A leucine on one helix of Endonuclease I from Hyphomicrobiales lies in the middle of the site considered here, with a phenylalanine nearby and a proline and several charged residues farther out. A 79-residue helical minibinder is modelled against this surface. Every structure and every effect on binding described here comes from computation, and none from experiment.

Target sequence: MGVSKGNWRQARKASWNRTDKSSEAVGLRQGFRSGLEEINARHLEAHGVEVRFETIKVPYVVPETRRTYTPDFPLPNGIIVETKGKLEPKDRAKHLFIKLQHPDLDIRFVFQRPHDKIVKGSKTTYAMWAEKYGFKWATRVIPVDWLKETGPARKPEEVLNG

Starting binder: MNFKRLFRAIQRAFREAMEYLERHRRHHHHHHHHHDRERVREIVDYARRIIRILARDDNDEDDYRELRSLLRRLRRVLQ

Folding the sequences together gives this model.
């Protein structure tokens, strides 16, 4: 189980062998970009879901430039989960390009603070932004219900290789 | 047209646009027609303008009117 090895086990092992808090902080920066990623990797493992971490690449175009997006957690059922502490302007534009170009991908957000505003003074929160563009979202951890879903009819490997 | 319907229509047009651009990239060394090159430029321009509006922090009714206009123009070029 959990054989997908995109470095999360190695980051965990380094963490376990340290008793120094500064060493653990370094390990997190090397293996996961945030504690949110680590929490959700452990959450997936605890529920018997194969942990795939940064194992796929999604090509997209910012006309005429080609770019690649690497999701945090492409789930075995084909749901793609992106964990976000902050949703910066670059992130919003990036995911709009991806959403417009890959309507068959099921990309969902897990926000640390979904009710933060996208910009100071805006009425729009991260959650409201997600809903506006058809992204499902959750707070802090991947909902168990998402793990139990059948997932999209076309899986990412079919969408991206077709 | 409410925003969800507008966004889905934009998605469909973008899919067609990206297919068109990919086909013409594959043929770039075959020196195809000047009309095809002009069409490519128009598609790129309309696609960039649509994303620029969608990426604004908030969208108002003037933005939605402009999106609908750009969508019509993009669809016309793709026909």
């Amino acid at each position: 189980m959990g054989v997908s090895k995109g470095n999360w086990r190695q980051a965990r092992k380094a963490s376990w062998n340290r008793t120094d808090k500064s060493s653990e902080a370094v390990g997190l920066r090397q293996g996961f970009r945030s504690g949110l990623e680590e929490i959700n990797a452990r959450h997936l493992e605890a529920h018997g879901v194969e942990v795939r971490f940064e194992t796929i690449k999604v090509p997209y175009v910012v006309p005429e430039t080609r770019r690649t997006y690497t999701p945090d957690f492409p789930l075995p059922n084909g749901i793609i989960v992106e964990t976000k502490g902050k949703l910066e302007p670059k992130d919003r534009a990036k995911h709009l390009f991806i959403k417009l170009q890959h309507p068959d991908l099921d990309i969902r957000f897990v926000f640390q603070r979904p009710h933060d505003k996208i910009v100071k003074g805006s009425k729009t929160t991260y959650a409201m932004w997600a809903e506006k563009y058809g992204f499902k979202w959750a707070t802090r951890v991947i909902p168990v219900d998402w793990l139990k879903e059948t997932g999209p009819a076309r899986k990412p490997e079919e969408v991206l290789n077709g | 047209m409410n925003f969800k319907r507008l966004f889905r229509a934009i998605q469909r047009a973008f899919r067609e646009a990206m297919e068109y651009l990919e086909r013409h990239r594959r043929h770039h060394h075959h020196h195809h027609h000047h009309h095809d090159r002009e069409r490519v430029r128009e598609i790129v321009d309309y696609a960039r303008r649509i994303i620029r509006i969608l990426a604004r922090d908030d969208n108002d009714e003037d933005d939605y009117r402009e999106l609908r206009s750009l969508l019509r123009r993009l669809r016309r070029v793709l026909q």

The binder's first helix runs past the target's Tyr133, Leu100 and Gln101 toward Arg66, while its second passes Pro63, Phe97 and Ala93. Each mutant is made from the best binder so far, the incumbent, and compared with it.

The first mutant changes methionine 18 to leucine, where the methionine rests against the target's Gln101. Computed binding is essentially unchanged, and the starting design remains the incumbent. Leu18 keeps that contact and also reaches the target's Val61, so either nonpolar side chain seems to serve.

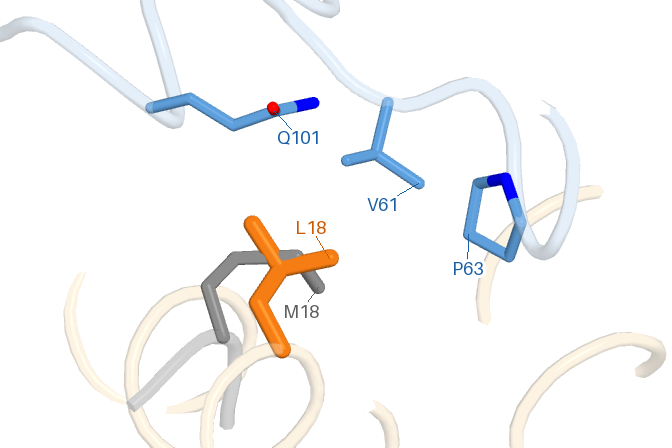
Methionine 18 to leucine near the target's Val61, Pro63 and Gln101, with the old side chain gray, the new one orange and target residues blue. Dashes in these pictures mark polar contacts in a single prediction; the description keeps to bonds found in a majority of the models.

The next mutant combines phenylalanine 14 to histidine with isoleucine 51 to valine. Both original residues lean on the target's Leu100, and Ile51 also touches Phe97. Computed binding goes up sharply, and this becomes the incumbent. His14 lies against Phe97, Leu100 and Gln101 and hydrogen-bonds to the glutamine, while Val51 sits on Ala93, Leu96 and Phe97. In a binder loop, Asp58 gains contacts with the target's Ser122 and Lys123. A ring with polar atoms plausibly suits this partly polar patch, and a smaller side chain may let the second helix settle, but the two contributions cannot be separated.

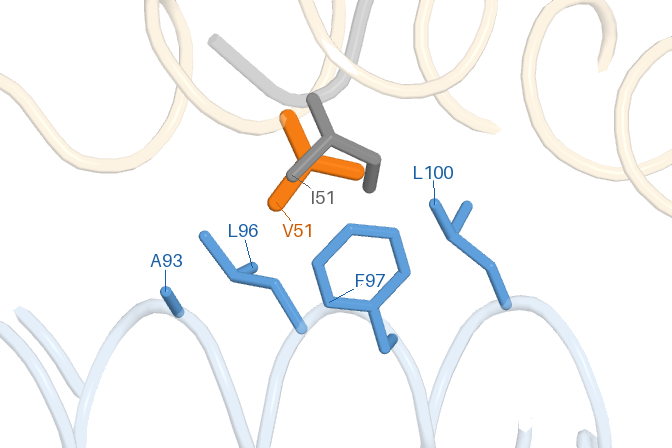
Isoleucine 51 to valine, with the target's Ala93, Leu96, Phe97 and Leu100.

Alanine 55 to valine alters a second-helix residue that touches only the target's Ala93. The mutation is predicted to strengthen binding and is carried forward. Val55 spans Pro89, Arg92 and Ala93, and its backbone hydrogen-bonds to Arg92. The added methyl groups probably cover surface that alanine leaves open.

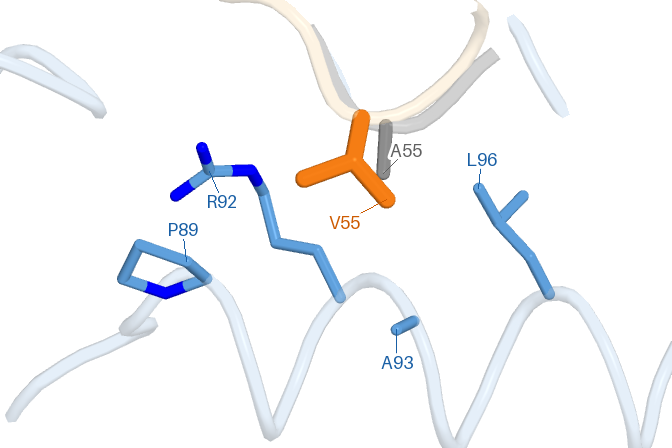
Alanine 55 to valine beside the target's Pro89, Arg92, Ala93 and Leu96.

Valine 40 to arginine is paired with valine 44 to serine. Val40 only grazes the target's Glu64, whereas Val44 contacts both Pro63 and Glu64. The pair is computed to be favorable and joins the incumbent. Arg40 forms a salt bridge with Glu64, and Ser44 stays against Pro63. The binder's Leu21, Arg48 and Leu54 gain contacts with Glu64, Val62 and Leu96, respectively. Offering the carboxylate a positive partner and removing a greasy neighbor could both help.

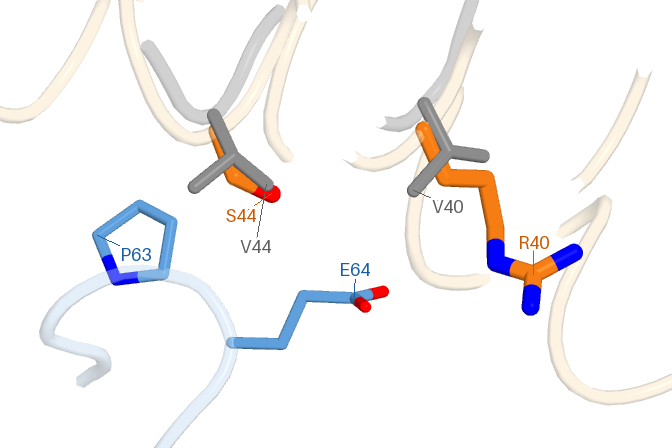
Valine 44 to serine and valine 40 to arginine, facing the target's Pro63 and Glu64.

Phenylalanine 7 to methionine comes with alanine 47 to leucine. Phe7 lies across the target's Lys99, Leu100 and Tyr133, and Ala47 is just within reach of Pro63 and Phe97. The mutant scores level with the incumbent and is set aside. Met7 retains only Tyr133. Leu47 meets Pro63, but the binder's Met18 and Leu21 lose that proline, so one contact may simply displace others.

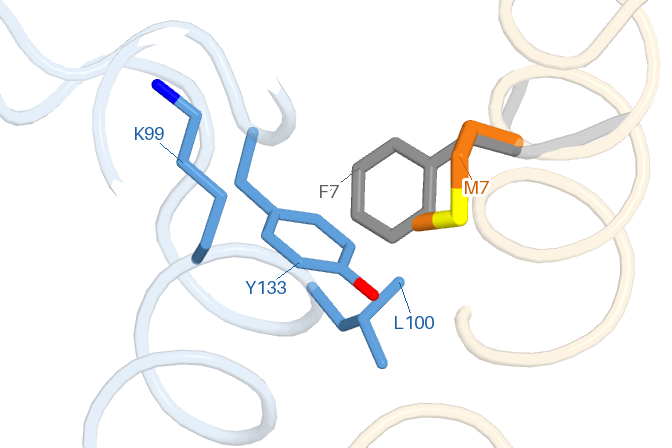
Phenylalanine 7 to methionine near the target's Lys99, Leu100 and Tyr133.

Arginine 25 to lysine concerns a positive charge close to the target's own Arg66. The calculation shows no real preference, and arginine stays. Lysine preserves the like-charge pairing. The salt bridge from the binder's Glu22 to Arg66 disappears without evident cost, suggesting that it contributes little.

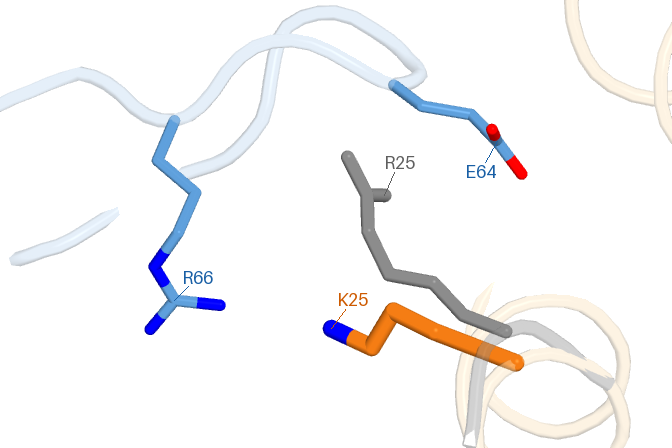
Arginine 25 to lysine, with the target's Glu64 and Arg66.

Another mutant joins phenylalanine 3 to tryptophan and arginine 48 to lysine. Phe3 rests on the target's Lys132 and Tyr133; Arg48 lies along Val62 and Pro63 and hydrogen-bonds to the proline's backbone. Computed binding holds steady, so neither is adopted. Trp3 keeps both neighbors and adds a hydrogen bond to the Lys132 backbone, while Lys48 reproduces the arginine's contacts. Each replacement apparently preserves the useful chemistry, an aromatic face or a long positive side chain.

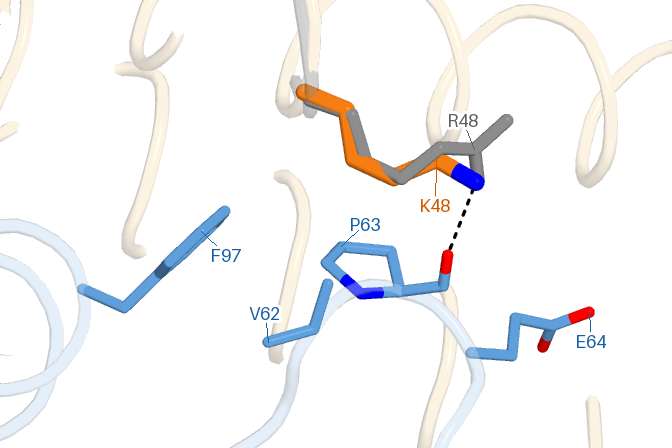
Arginine 48 to lysine alongside the target's Val62, Pro63, Glu64 and Phe97.

Phenylalanine 3 to tyrosine is tested with valine 51 to methionine, changing the ring on the target's Lys132 and Tyr133 and the side chain on Ala93, Leu96 and Phe97. This mutant scores far below the incumbent and is dropped. The model cannot place the binder reliably, leaving no contacts to interpret. Since position 3 accepts the larger tryptophan, crowding by the long methionine is the likelier explanation, though it remains an inference.

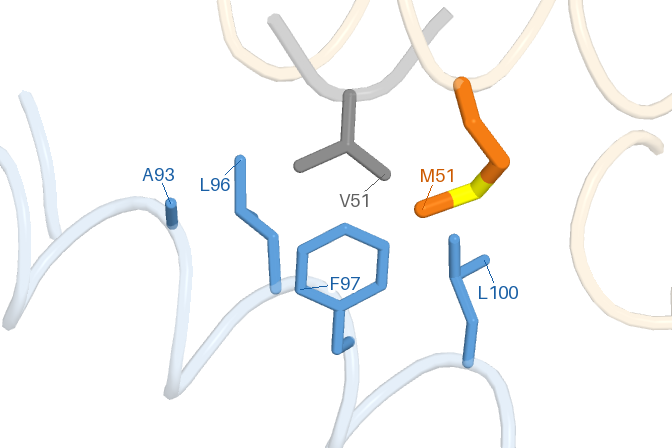
Valine 51 to methionine, with the target's Ala93, Leu96, Phe97 and Leu100.

Glutamate 22 to arginine and arginine 48 to glutamate reverse two charges. Glu22 pairs with the target's Arg66, and Arg48 holds Val62 and Pro63. The combination is strongly disfavored by the calculation and goes no further. Arg22 finds no lasting partner, and Glu48 merely brushes Val62, Pro63 and Phe97. Glutamate cannot donate the hydrogen bond that arginine and lysine give to the Pro63 backbone, which may explain much of the loss, although repulsion between Arg22 and Arg66 could contribute.

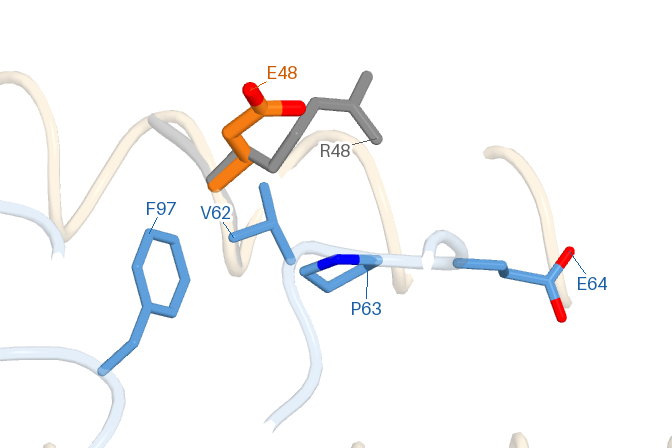
Arginine 48 to glutamate near the target's Val62, Pro63, Glu64 and Phe97.

Phenylalanine 7 to methionine now appears alone, replacing the ring that touches the target's Lys99, Leu100 and Tyr133. Predicted binding hardly moves, and Phe7 is retained. Methionine again contacts only Tyr133, suggesting that the ring's wider reach is dispensable.

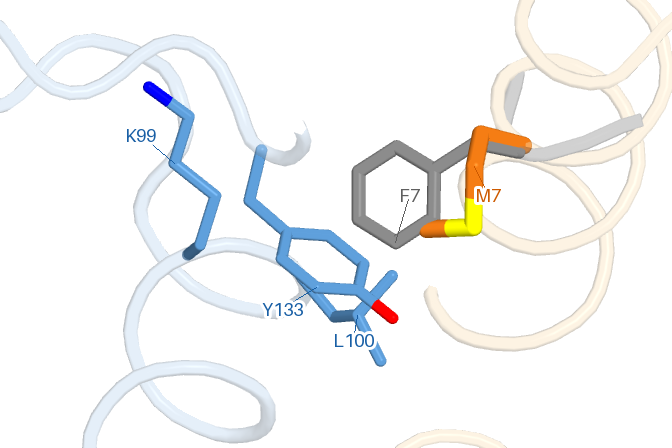
Phenylalanine 7 to methionine as a single mutation, with the target's Lys99, Leu100 and Tyr133.

Methionine 18 to isoleucine accompanies serine 69 to tyrosine. In the incumbent, Met18 touches the target's Val61, Pro63 and Gln101, while Ser69, on the binder's third helix, has no stable target contact. The calculation rates the two designs alike, and the incumbent stands. Ile18 keeps Val61 and Gln101, much as leucine does, and Tyr69 likewise stays clear of the target. Position 18 appears tolerant of different nonpolar shapes.

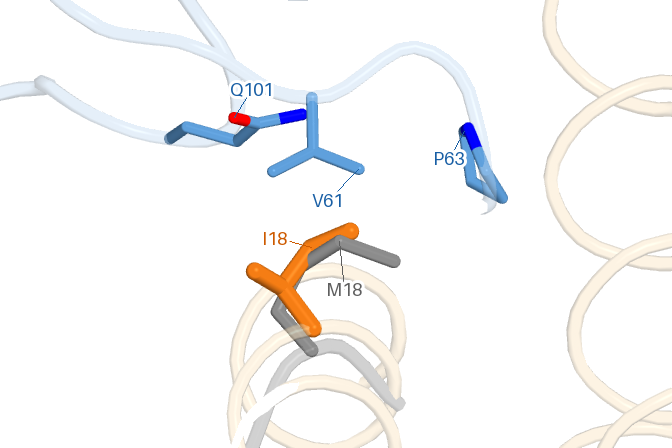
Methionine 18 to isoleucine beside the target's Val61, Pro63 and Gln101.

Isoleucine 10 to tyrosine is combined with arginine 25 to tryptophan. Ile10 now only skims the target's Leu100, and Arg25 sits near Arg66. Computed binding goes down, and the mutant is discarded. Tyr10 lies against Leu100 and Trp25 against Arg66, while the binder's Glu22 loses its salt bridge. That bridge also vanishes harmlessly with Lys25, so the contacts do not readily explain the decline.

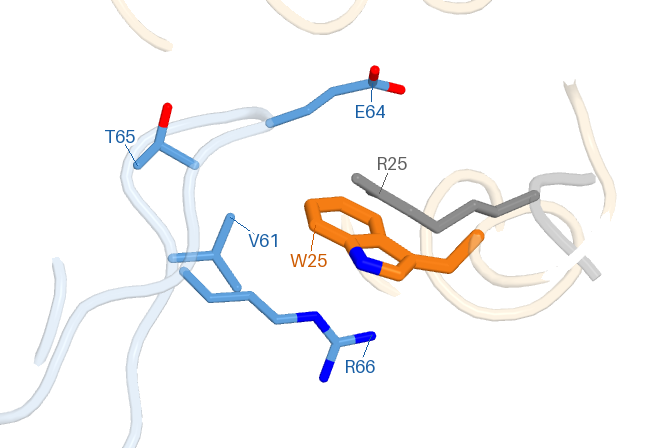
Arginine 25 to tryptophan near the target's Val61, Glu64, Thr65 and Arg66.

Leucine 54 to isoleucine changes a residue whose side chain meets the target's Leu96 and whose backbone hydrogen-bonds to Tyr133. The mutation is predicted to weaken binding greatly and is rejected. The binder shifts on the target: Ile54 trades both partners for Leu100, and His14 loses Phe97 and its hydrogen bond to Gln101. New contacts, including a salt bridge from the binder's Arg15 to the target's Asp104, do not compensate. Isoleucine branches nearer the backbone than leucine, and that shape probably cannot sit in the same place.

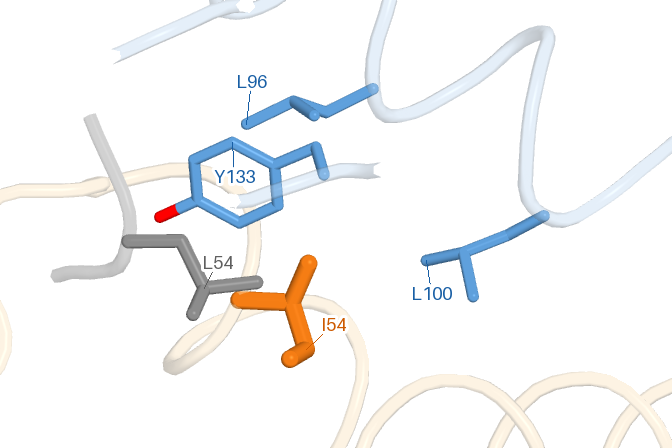
Leucine 54 to isoleucine, with the target's Leu96, Leu100 and Tyr133.

Histidine 14 to glutamate replaces the ring that contacts the target's Phe97, Leu100 and Gln101. It is computed to be highly unfavorable, so histidine remains. Glu14 touches only Leu100, and farther away the binder's Leu21, Arg40 and Ser44 lose their hold on Pro63 or Glu64. A carboxylate is probably ill suited to this largely nonpolar setting, and the distant losses suggest that His14 helps position the binder.

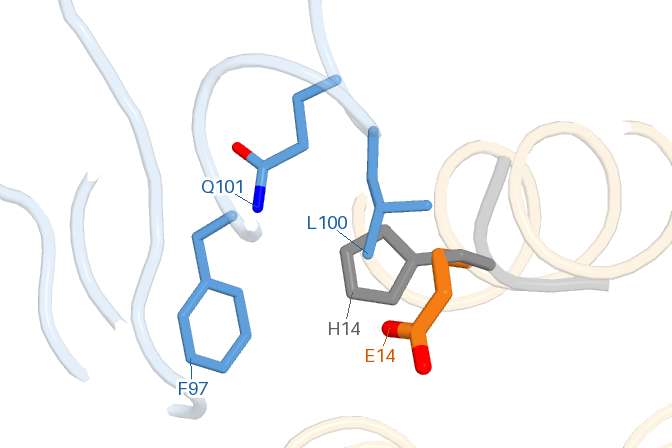
Histidine 14 to glutamate facing the target's Phe97, Leu100 and Gln101.

Arginine 40 to proline and valine 55 to glutamate alter the salt bridge to the target's Glu64 and the contact with Pro89, Arg92 and Ala93. Computed binding falls steeply, and the incumbent is kept. Both new residues make only glancing contact, and Glu55 forms no salt bridge despite the nearby Arg92. Proline may distort the helix and glutamate may fit poorly on a nonpolar patch; either could be responsible.

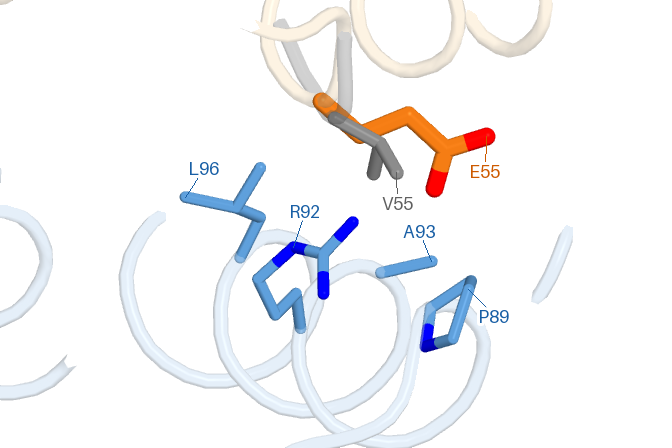
Valine 55 to glutamate near the target's Pro89, Arg92, Ala93 and Leu96.

Phenylalanine 3 to glutamate and phenylalanine 7 to isoleucine replace both rings beside the target's Tyr133, which also reach Lys132, Lys99 and Leu100. The mutant scores below the incumbent and is not retained. Glu3 forms a salt bridge with Lys132, but Ile7 has only marginal contact with Lys132 and Tyr133. The new charge pair apparently cannot make up for leaving the tyrosine poorly covered.

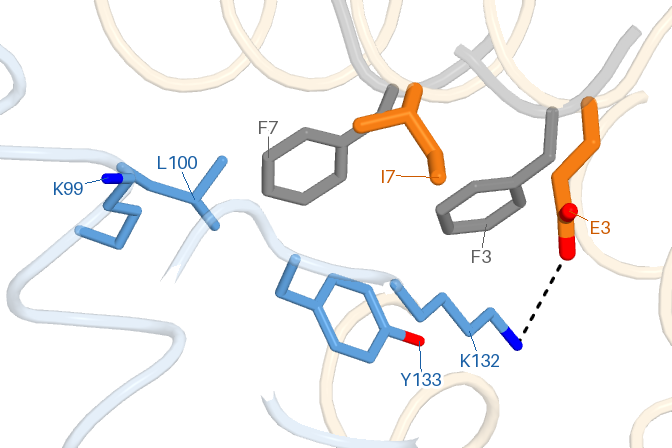
Phenylalanine 7 to isoleucine and phenylalanine 3 to glutamate, with the target's Lys99, Leu100, Lys132 and Tyr133.

The best design overall therefore carries His14, Arg40, Ser44, Val51 and Val55. It scores far above the starting binder, and its interface is modelled with confidence.

Final binder: MNFKRLFRAIQRAHREAMEYLERHRRHHHHHHHHHDRERRREISDYARRIVRILVRDDNDEDDYRELRSLLRRLRRVLQ

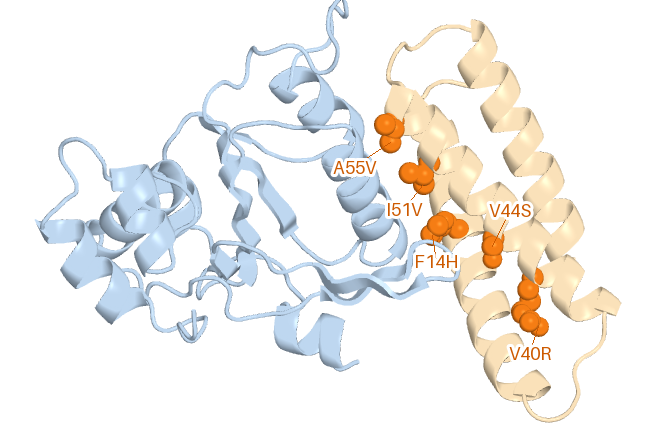
The final complex, with the target pale blue, the binder pale orange and side chains that differ from the start as orange spheres.

The predictions favor a binder that closely follows the target helix from Pro89 to Gln101. Binder position 14 does best with histidine, which combines packing on Phe97 and Leu100 with a hydrogen bond to Gln101. Positions 51 and 55 favor compact valines around Ala93, and position 54 needs leucine's particular shape against Leu96. At the target's Pro63 and Glu64, the calculation favors a long, positive hydrogen-bond donor at 48, and arginine at 40 together with serine at 44. Tyr133 is best covered by an aromatic residue at 3 and phenylalanine or methionine at 7, while position 18 accepts several nonpolar side chains.

The predictions argue most directly against glutamate at 14 and isoleucine at 54. Paired mutations also counsel against methionine at 51, proline at 40, acidic residues at 3, 48 or 55, and added aromatic bulk at 10 and 25. On this surface, an extra contact or salt bridge appears to be worth little if the fit along the central helix is disturbed.